Student: What is the target, and where does the binder sit on it?

Tutor: It is an outer membrane efflux protein from Methylacidiphilum kamchatkense. The site is mostly helical and mixes hydrophobic side chains with charged ones. The structures and binding outcomes we discuss all come from computation, not from experiment.

Student: Here is the target sequence, which may be a single domain: MENNGKIKAQKALEDIAQVKVTQLKVDIPAELRELYQQLKRSKESFAFQENAVNDAEKGFYQARRLFESGETNWVQAVLARQALLKAKIGYAEAKYNYNAALARLEYAVGGQLPRD

And here is the starting design, a 94-residue minibinder: METKQEKLKKKFLKLMDKFEKLVSEFDELQANNLSPEEQEKLLEKLEKLEKEFGEAFEELFNSPNNPEEKKQVKEFKEQLKEEFKKMRKIIKKE

Predicted complex (target, then binder):
Amino acid sequence: MENNGKIKAQKALEDIAQVKVTQLKVDIPAELRELYQQLKRSKESFAFQENAVNDAEKGFYQARRLFESGETNWVQAVLARQALLKAKIGYAEAKYNYNAALARLEYAVGGQLPRD
Amino acid sequence: METKQEKLKKKFLKLMDKFEKLVSEFDELQANNLSPEEQEKLLEKLEKLEKEFGEAFEELFNSPNNPEEKKQVKEFKEQLKEEFKKMRKIIKKE
């Protein structure tokens, strides 16, 4: 009687462990899907920051011309230059975030993804 | 002969060019991860540059300015402080 109860309890524990292993297999694809979505969003943000740098470059070029022609004061030219600097810092950050998101996905897949 | 305001403007533009060169140096180096030596060197350059900006701001605030220019310069100074914080954080994360 006592040995029969221990055998049933051991089987119950084994069944619970098997359910948990099955659950982990289902959860891995969901994690990969989330990492891929994070990579997509960071890539879009990086592309946005490239455009932000281009726009800030045009803005500074125009602000410099206006100052040189006497149409605006020097503080406006300095502010436009600072906006360009801010855009370039944001670009560097977005590039870092994209590379980090790529590295997280590569690690989760067990290494580099196949190319081509 | 240049006015004091024109000299200060040129100084701020030169300092911002130095800051951009530092950002560009970081951007090129991050492709292969920064070494501890490269990280420390960039942080030292950033600290030196922040001190130079602080000295330039002190000189500017001791100069005659109209109220609107003073407000714009204060906003510029506060935004620049945030850019130094951000760049330091990015360099340290590498």
């Amino acid at each position: 009687m006592e040995n029969n109860g221990k055998i049933k309890a051991q089987k119950a524990l084994e069944d619970i462990a098997q359910v948990k292993v099955t659950q982990l297999k289902v959860d891995i694809p969901a994690e990969l899907r989330e990492l891929y979505q994070q990579l997509k969003r960071s890539k879009e943000s990086f592309a946005f920051q490239e455009n932000a740098v281009n726009d800030a470059e045009k803005g500074f070029y125009q602000a410099r011309r206006l100052f040189e022609s006497g149409e605006t004061n020097w503080v406006q030219a300095v502010l436009a230059r600072q906006a360009l600097l801010k855009a370039k810092i944001g670009y560097a950050e977005a590039k870092y975030n994209y590379n980090a998101a790529l590295a997280r996905l590569e690690y989760a897949v067990g290494g580099q993804l196949p190319r081509d | 002969m240049e006015t004091k305001q024109e000299k200060l403007k040129k100084k701020f533009l030169k300092l911002m060019d130095k800051f951009e060169k530092l950002v560009s140096e970081f951007d090129e180096l991050q492709a292969n991860n920064l070494s501890p030596e490269e990280q420390e060197k960039l942080l030292e350059k950033l600290e030196k540059l922040e001190k130079e900006f602080g000295e330039a701001f002190e000189e500017l605030f001791n100069s005659p300015n109209n109220p609107e220019e003073k407000k714009q310069v204060k906003e510029f100074k506060e935004q620049l402080k945030e850019e130094f914080k951000k760049m330091r954080k990015i360099i340290k994360k590498e």

How do they meet?

Tutor: Mainly through the binder's first and third helices. They cover the target's hydrophobic Trp74, Val78, Leu85, Ile89 and Tyr96, and form salt bridges with its Arg81, Lys88, Glu93 and Lys95. Every mutation is in the binder, and each round is compared with the baseline, the best design so far.

Student: The first round makes Lys9→Arg and Ile90→Ser. What happens?

Tutor: Predicted binding is about the same, so the baseline stays. In helix 1, Arg9 lies against the target's Phe67 and Trp74, as the similarly long, positive lysine does. In helix 3, the small Ser90 only grazes the target's Glu93, which isoleucine rests against, suggesting that this contact contributes little.

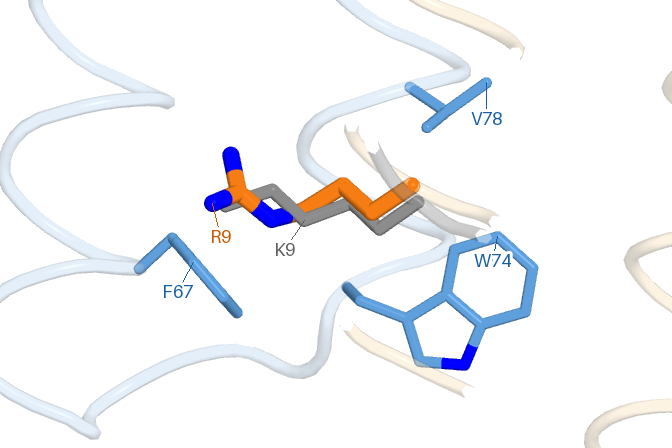
Lys9→Arg beside the target's Phe67, Trp74 and Val78, with the old side chain gray, the new one orange and target residues blue. In every panel, a dashed line is a polar contact in that particular model; some don't hold up in repeat predictions, and the text doesn't count them.

Student: What about Gln30→Tyr with Phe76→Leu?

Tutor: The expected strength hardly moves, and neither is kept. In helix 1, Tyr30 gives up glutamine's hydrogen bonds to the target backbone at Ala92 and Tyr96, but keeps touching Lys95 and reaches Asn99, which may compensate. In helix 3, Leu76 covers the target's Val78, Leu79 and Gln82 as phenylalanine does, so a ring seems optional there.

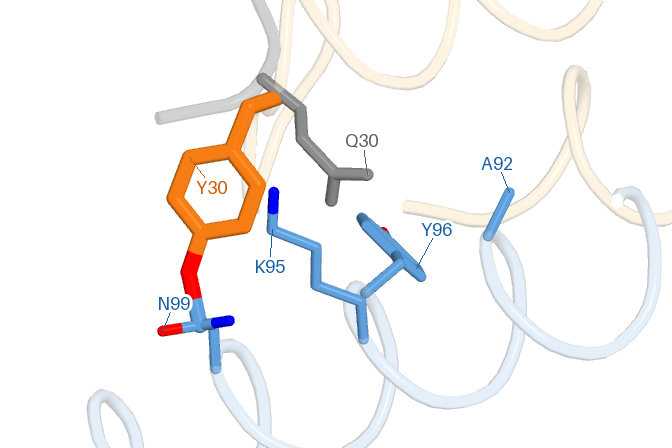
Gln30→Tyr with the target's Ala92, Lys95, Tyr96 and Asn99.

Student: And Leu80→Ile with Ile90→Glu?

Tutor: This is expected to be an equally strong binder, leaving the baseline in place. In helix 3, Ile80 fits against the target's Gln82, which leucine only brushes. Glu90 puts a negative charge next to the target's Glu93. That should repel, but the binder's Lys86, which pairs with Glu93, may soften the effect.

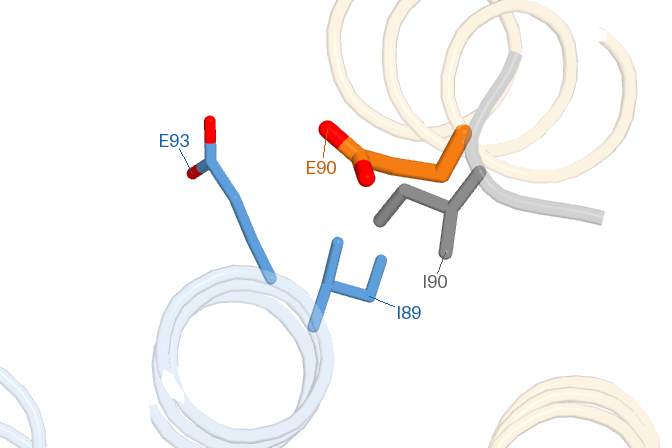
Ile90→Glu near the target's Ile89 and Glu93.

Student: How do Glu20→Trp and Gln30→Leu fare?

Tutor: That design is expected to be a weaker binder and is dropped. Glu20, in helix 1, forms salt bridges with the target's Arg81 and Lys88, whereas the uncharged tryptophan merely leans on Lys88. Leu30 touches the target's Lys95 and Tyr96 but cannot hydrogen-bond to their backbone. Since Tyr30 also lacks glutamine's bonds without evident cost, position 20 is the likelier cause.

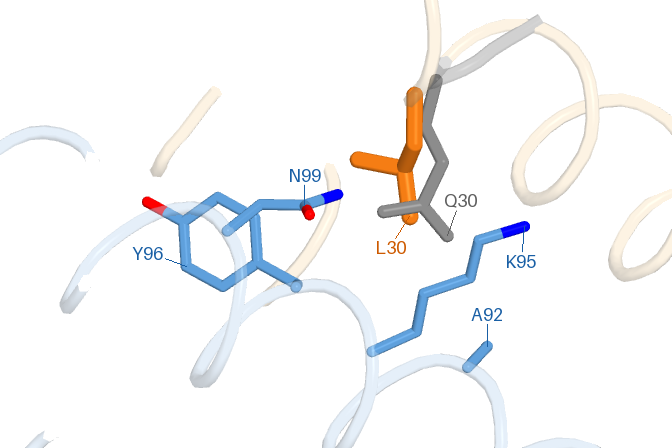
Gln30→Leu beside the target's Ala92, Lys95, Tyr96 and Asn99.

Student: Next are Gln5→Lys and Val23→Ile, both in helix 1.

Tutor: A weaker binder is expected, so both are set aside. Gln5 rests on the target's Trp74, while lysine finds no lasting partner. The larger Ile23 extends valine's contact with the target's Ile89 to Leu85 and Lys88. Meanwhile, the binder's Lys9, Leu13 and Met16 each lose some contact. Helix 1 may sit less well, but the two mutations cannot be separated here.

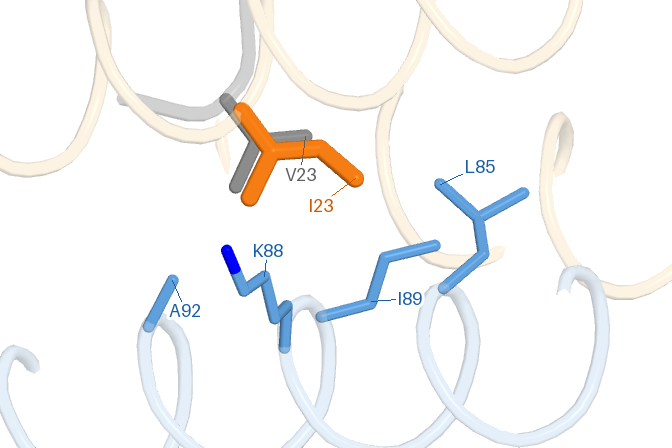
Val23→Ile among the target's Leu85, Lys88, Ile89 and Ala92.

Student: What do Phe19→Leu and Asp27→Gln do in that helix?

Tutor: They are expected to make a much weaker binder and are discarded. Phe19 spans the target's Leu85 and Ile89, but leucine reaches only Leu85. Gln27 loses aspartate's salt bridge to the target's Lys95 and hydrogen-bonds to the backbone of Lys88 instead. Contacts also disappear at the start of the helix. Lost hydrophobic cover, lost charge pairing or both could be responsible.

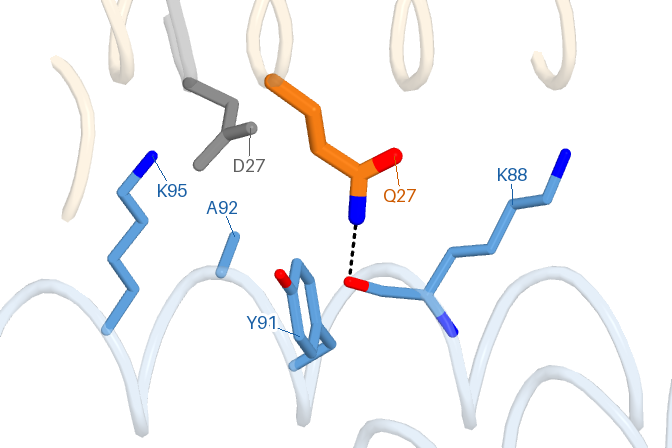
Asp27→Gln with the target's Lys88, Tyr91, Ala92 and Lys95.

Student: Now Glu83→Leu and Ile90→Leu, in helix 3?

Tutor: This design is expected to be a stronger binder, and it becomes the baseline. Glu83 lies against the target's Lys86 and Ile89 without forming a salt bridge. Leucine keeps those contacts and adds Leu85, while Leu90 still touches the target's Glu93. Replacing an unpaired charge beside a hydrophobic patch plausibly helps, though the credit belongs to the pair.

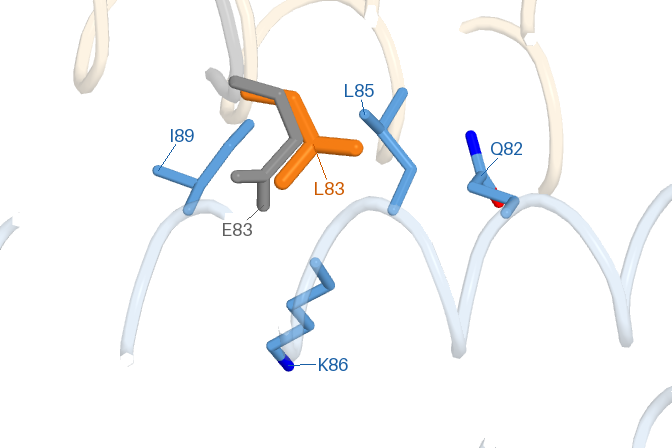
Glu83→Leu facing the target's Gln82, Leu85, Lys86 and Ile89.

Student: On that baseline, what about Lys9→Gln and Phe76→Ile?

Tutor: The prediction is essentially unchanged, and neither carries forward. Gln9 keeps the target's Trp74 but loses Phe67. Ile76 stays against the target's Val78 and Leu79, and its backbone still hydrogen-bonds to Gln82, although the side chain no longer lies against that residue. Both positions seem to tolerate smaller side chains.

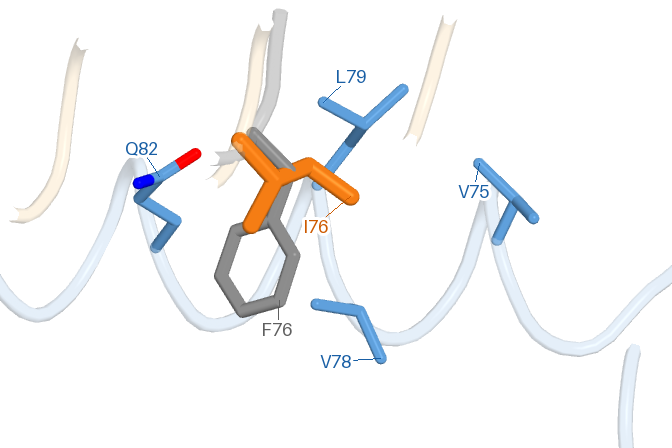
Phe76→Ile beside the target's Val75, Val78, Leu79 and Gln82.

Student: And Leu13→Phe with Ala31→Val, in helix 1?

Tutor: Together they give what is expected to be a stronger binder, so both join the baseline. Phe13 keeps leucine's contacts with the target's Val78 and Arg81 and adds Ala77. Val31, like alanine, hardly meets the target, only skimming Lys95. The binder's Glu69 also gains a hydrogen bond to the target's Trp74. Broader cover by the ring is a plausible explanation, though Phe13 is not tested alone.

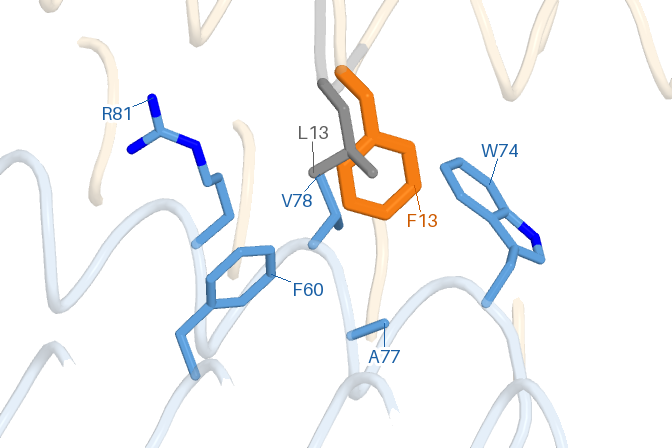
Leu13→Phe with the target's Phe60, Trp74, Ala77, Val78 and Arg81.

Student: What follows from Glu2→Met and Glu20→Gln?

Tutor: Binding is predicted to hold level, and the baseline stands. Position 2, in a loop, stays clear of the target either way. Gln20 loses the salt bridges, but hydrogen-bonds to the target's Arg81 and still lies along Lys88. A neutral polar residue can apparently serve here.

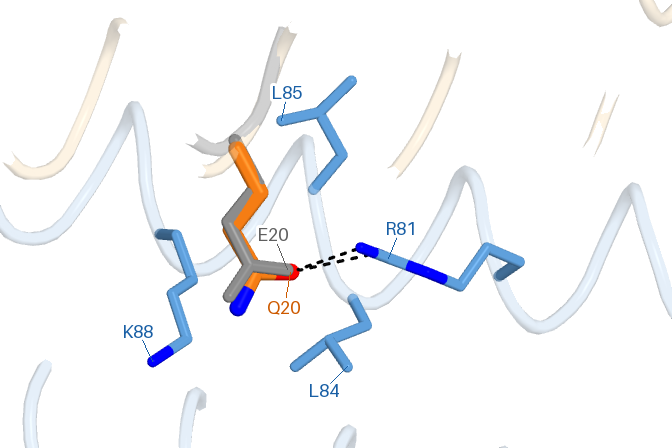
Glu20→Gln near the target's Arg81, Leu84, Leu85 and Lys88.

Student: How about Glu20→Asp with the binder's Lys86→Arg?

Tutor: We expect neither a stronger nor a weaker binder, so neither is adopted. Although shorter, Asp20 keeps the salt bridges to the target's Arg81 and Lys88. In helix 3, Arg86 preserves the contact with the target's Ile89 and the bridge to Glu93, though it nears the like charge of the target's own Lys86. Conserving the charges seems to conserve the pairings.

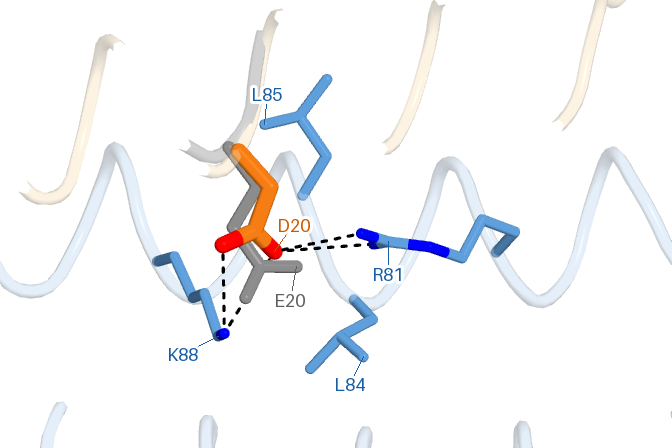
Glu20→Asp beside the target's Arg81, Leu84, Leu85 and Lys88.

Student: Then Leu80→Phe and Leu83→Tyr?

Tutor: The expected binding is similar, and the leucines stay. Phe80 reaches the target's Gln82 and Leu85, where leucine only grazes Gln82. Tyr83 hydrogen-bonds to Gln82 and keeps Lys86 and Ile89, but leaves Leu85. The binder's Met16 and Phe19 also lose contacts with this patch, so the rings may simply redistribute the packing.

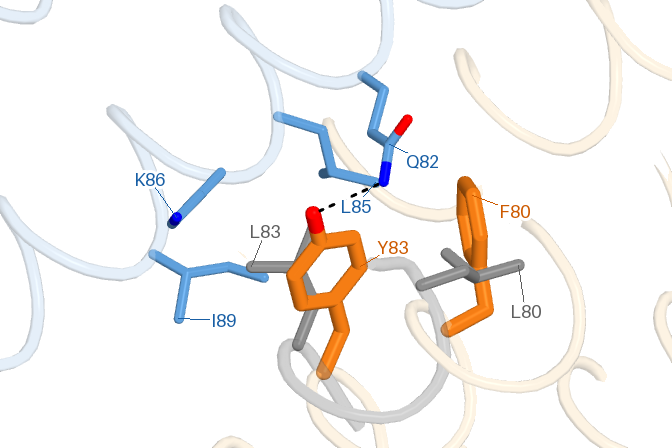
Leu83→Tyr and Leu80→Phe with the target's Gln82, Leu85, Lys86 and Ile89.

Student: What about Val23→Ile with Gln79→Ile?

Tutor: No real change is predicted, so the baseline holds. Ile23 adds the target's Leu85, but the binder's Phe19 loses Ile89, perhaps an even trade. In helix 3, Ile79 settles against the target's Gln82, which glutamine scarcely reaches. Ile23 is tolerated here, hinting that Gln5→Lys explains the earlier predicted weakening, although the baseline differs.

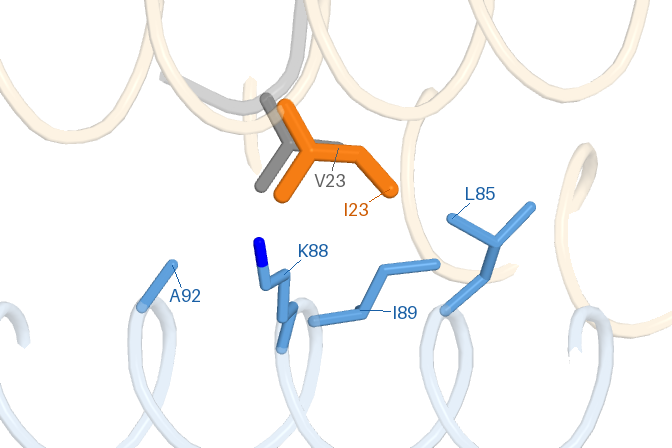
Val23→Ile near the target's Leu85, Lys88, Ile89 and Ala92.

Student: And Lys9→Ile with Gln30→Asp?

Tutor: This is expected to be a comparable binder, and neither is retained. Ile9 rests on the target's Trp74 just as lysine does, so charge seems unnecessary there. The shorter Asp30 loses all of glutamine's contacts, including the backbone hydrogen bonds, while the binder's Val31 picks up the target's Tyr96. Those bonds appear dispensable.

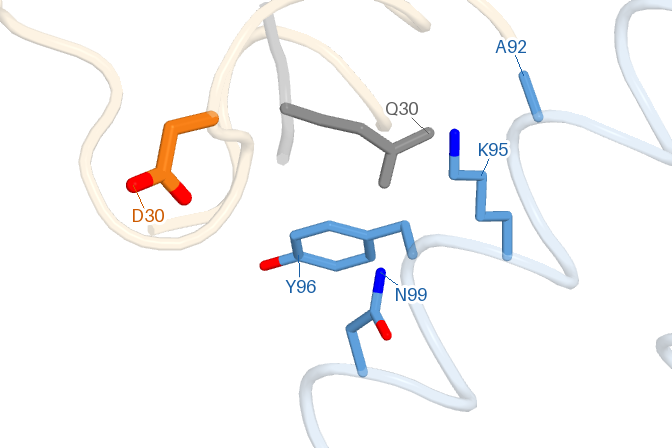
Gln30→Asp with the target's Ala92, Lys95, Tyr96 and Asn99.

Student: What comes of Glu20→Asn and Leu80→Lys?

Tutor: A far weaker binder is expected, and the baseline is kept. Asn20 hydrogen-bonds to the target's Lys88 but loses both salt bridges, and the binder's Phe13 also parts from Arg81. Lys80 hydrogen-bonds to the target's Gln82, but brings a charge toward the hydrophobic patch. Glu, Asp and Gln at position 20 all engage Arg81, while Trp and Asn do not. That link may be what matters, though Lys80 could share the blame.

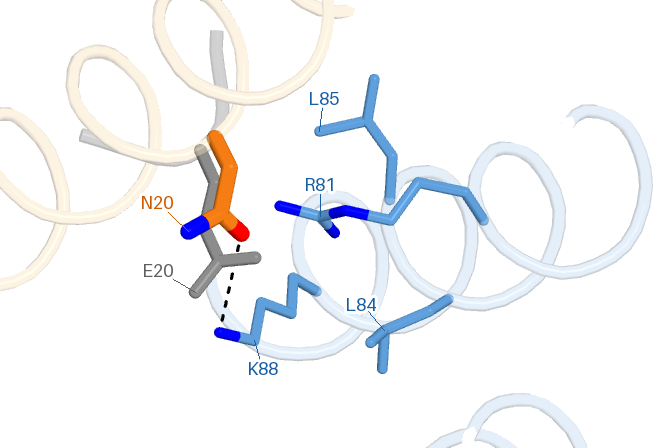
Glu20→Asn beside the target's Arg81, Leu84, Leu85 and Lys88.

Student: Suppose Val23→Ile is combined with the binder's Lys86→Arg?

Tutor: The prediction stays about even, and the baseline remains. Ile23 again gains the target's Leu85 as the binder's Phe19 loses Ile89. Arg86 reproduces lysine's contact with Ile89 and its bridge to the target's Glu93. The extra bulk seems to fit without adding much.

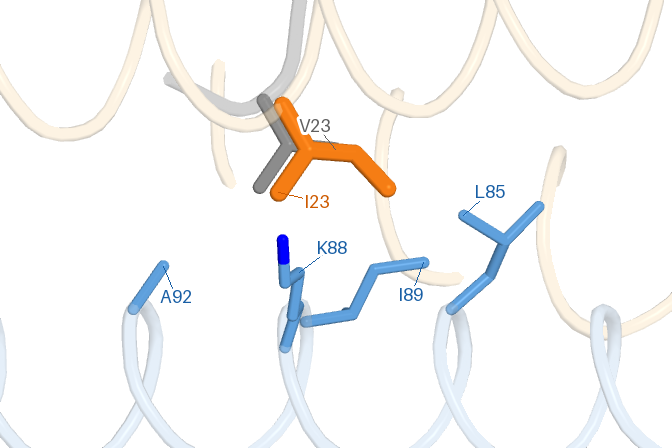
Val23→Ile facing the target's Leu85, Lys88, Ile89 and Ala92.

Student: How do Met16→Tyr and Glu69→Gln compare?

Tutor: Their expected binding matches the baseline's, so they are not taken up. In helix 1, Tyr16 keeps methionine's contacts with the target's Arg81, Gln82 and Leu85, adds Val78, and forms hydrogen bonds with Gln82 and, through its backbone, Arg81. In helix 3, Gln69 keeps the target's Val75 but loses Trp74, hydrogen bond included. A gain and a loss may cancel.

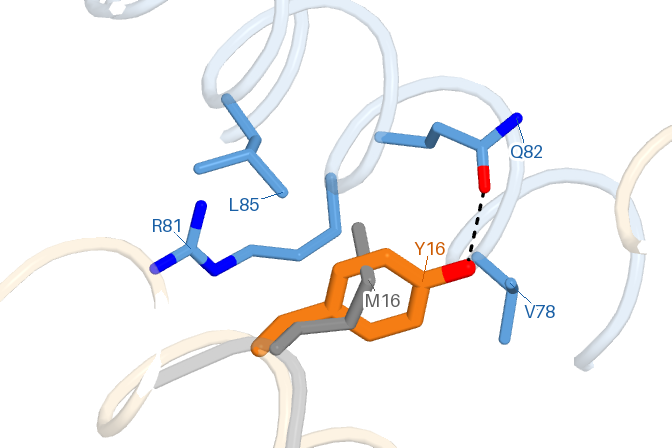
Met16→Tyr among the target's Val78, Arg81, Gln82 and Leu85.

Student: And Lys9→Gln with Phe76→Ile, now on this baseline?

Tutor: Once more, predicted strength is much the same, and neither is kept. Gln9 still touches the target's Trp74. Ile76 trades side-chain contact with the target's Gln82 for Leu79, retaining Val78 and the backbone hydrogen bond. Various hydrophobic shapes appear to fit at 76.

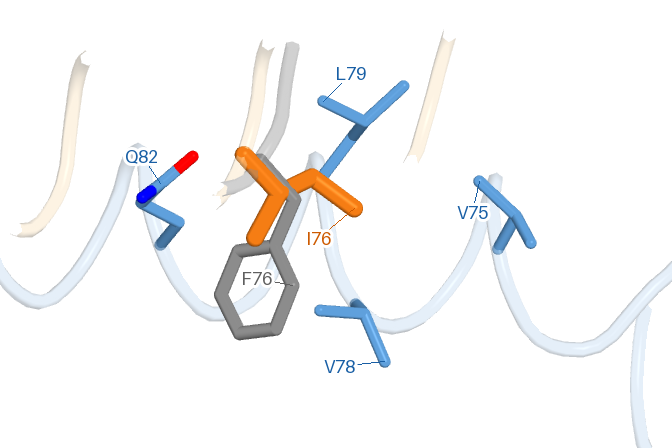
Phe76→Ile near the target's Val75, Val78, Leu79 and Gln82.

Student: Which design is best overall?

Tutor: The one carrying Leu13→Phe, Ala31→Val, Glu83→Leu and Ile90→Leu. It is expected to be a stronger binder than the starting design, and its interface is predicted with confidence.

Its sequence is: METKQEKLKKKFFKLMDKFEKLVSEFDELQVNNLSPEEQEKLLEKLEKLEKEFGEAFEELFNSPNNPEEKKQVKEFKEQLKELFKKMRKLIKKE

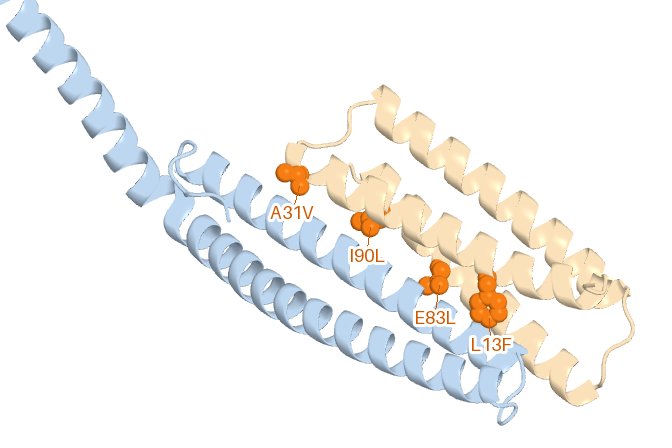
The final complex, with the target pale blue, the binder pale orange and side chains that differ from the start as orange spheres.

Student: So what does this target want from a binder?

Tutor: The predictions favor hydrophobic cover along the target helix. The binder's Phe13 lies over Ala77, Val78 and Arg81, while its Met16, Phe19, Val23, Leu83 and Met87 surround Leu85 and Ile89. Phe13 and Leu83 arrive alongside Val31 and Leu90, respectively, so their individual contributions are inferred.

They also favor matching the flanking charges. At binder position 20, Glu, Asp or Gln engages the target's Arg81 and Lys88. The binder's Asp17 pairs with Arg81, its Asp27 with Lys95, and its Lys86, or an arginine, with Glu93. Binder positions 9, 30 and 90 look permissive, and 76 accepts Phe, Leu or Ile.

The predictions argue against losing position 20's link to Arg81, and against shrinking Phe19 while neutralizing Asp27. Lysine at 5 or 80 is also suspect, though each appears only in a pair. Added bulk alone is no reliable route to stronger predicted binding, since new contacts often come with losses nearby.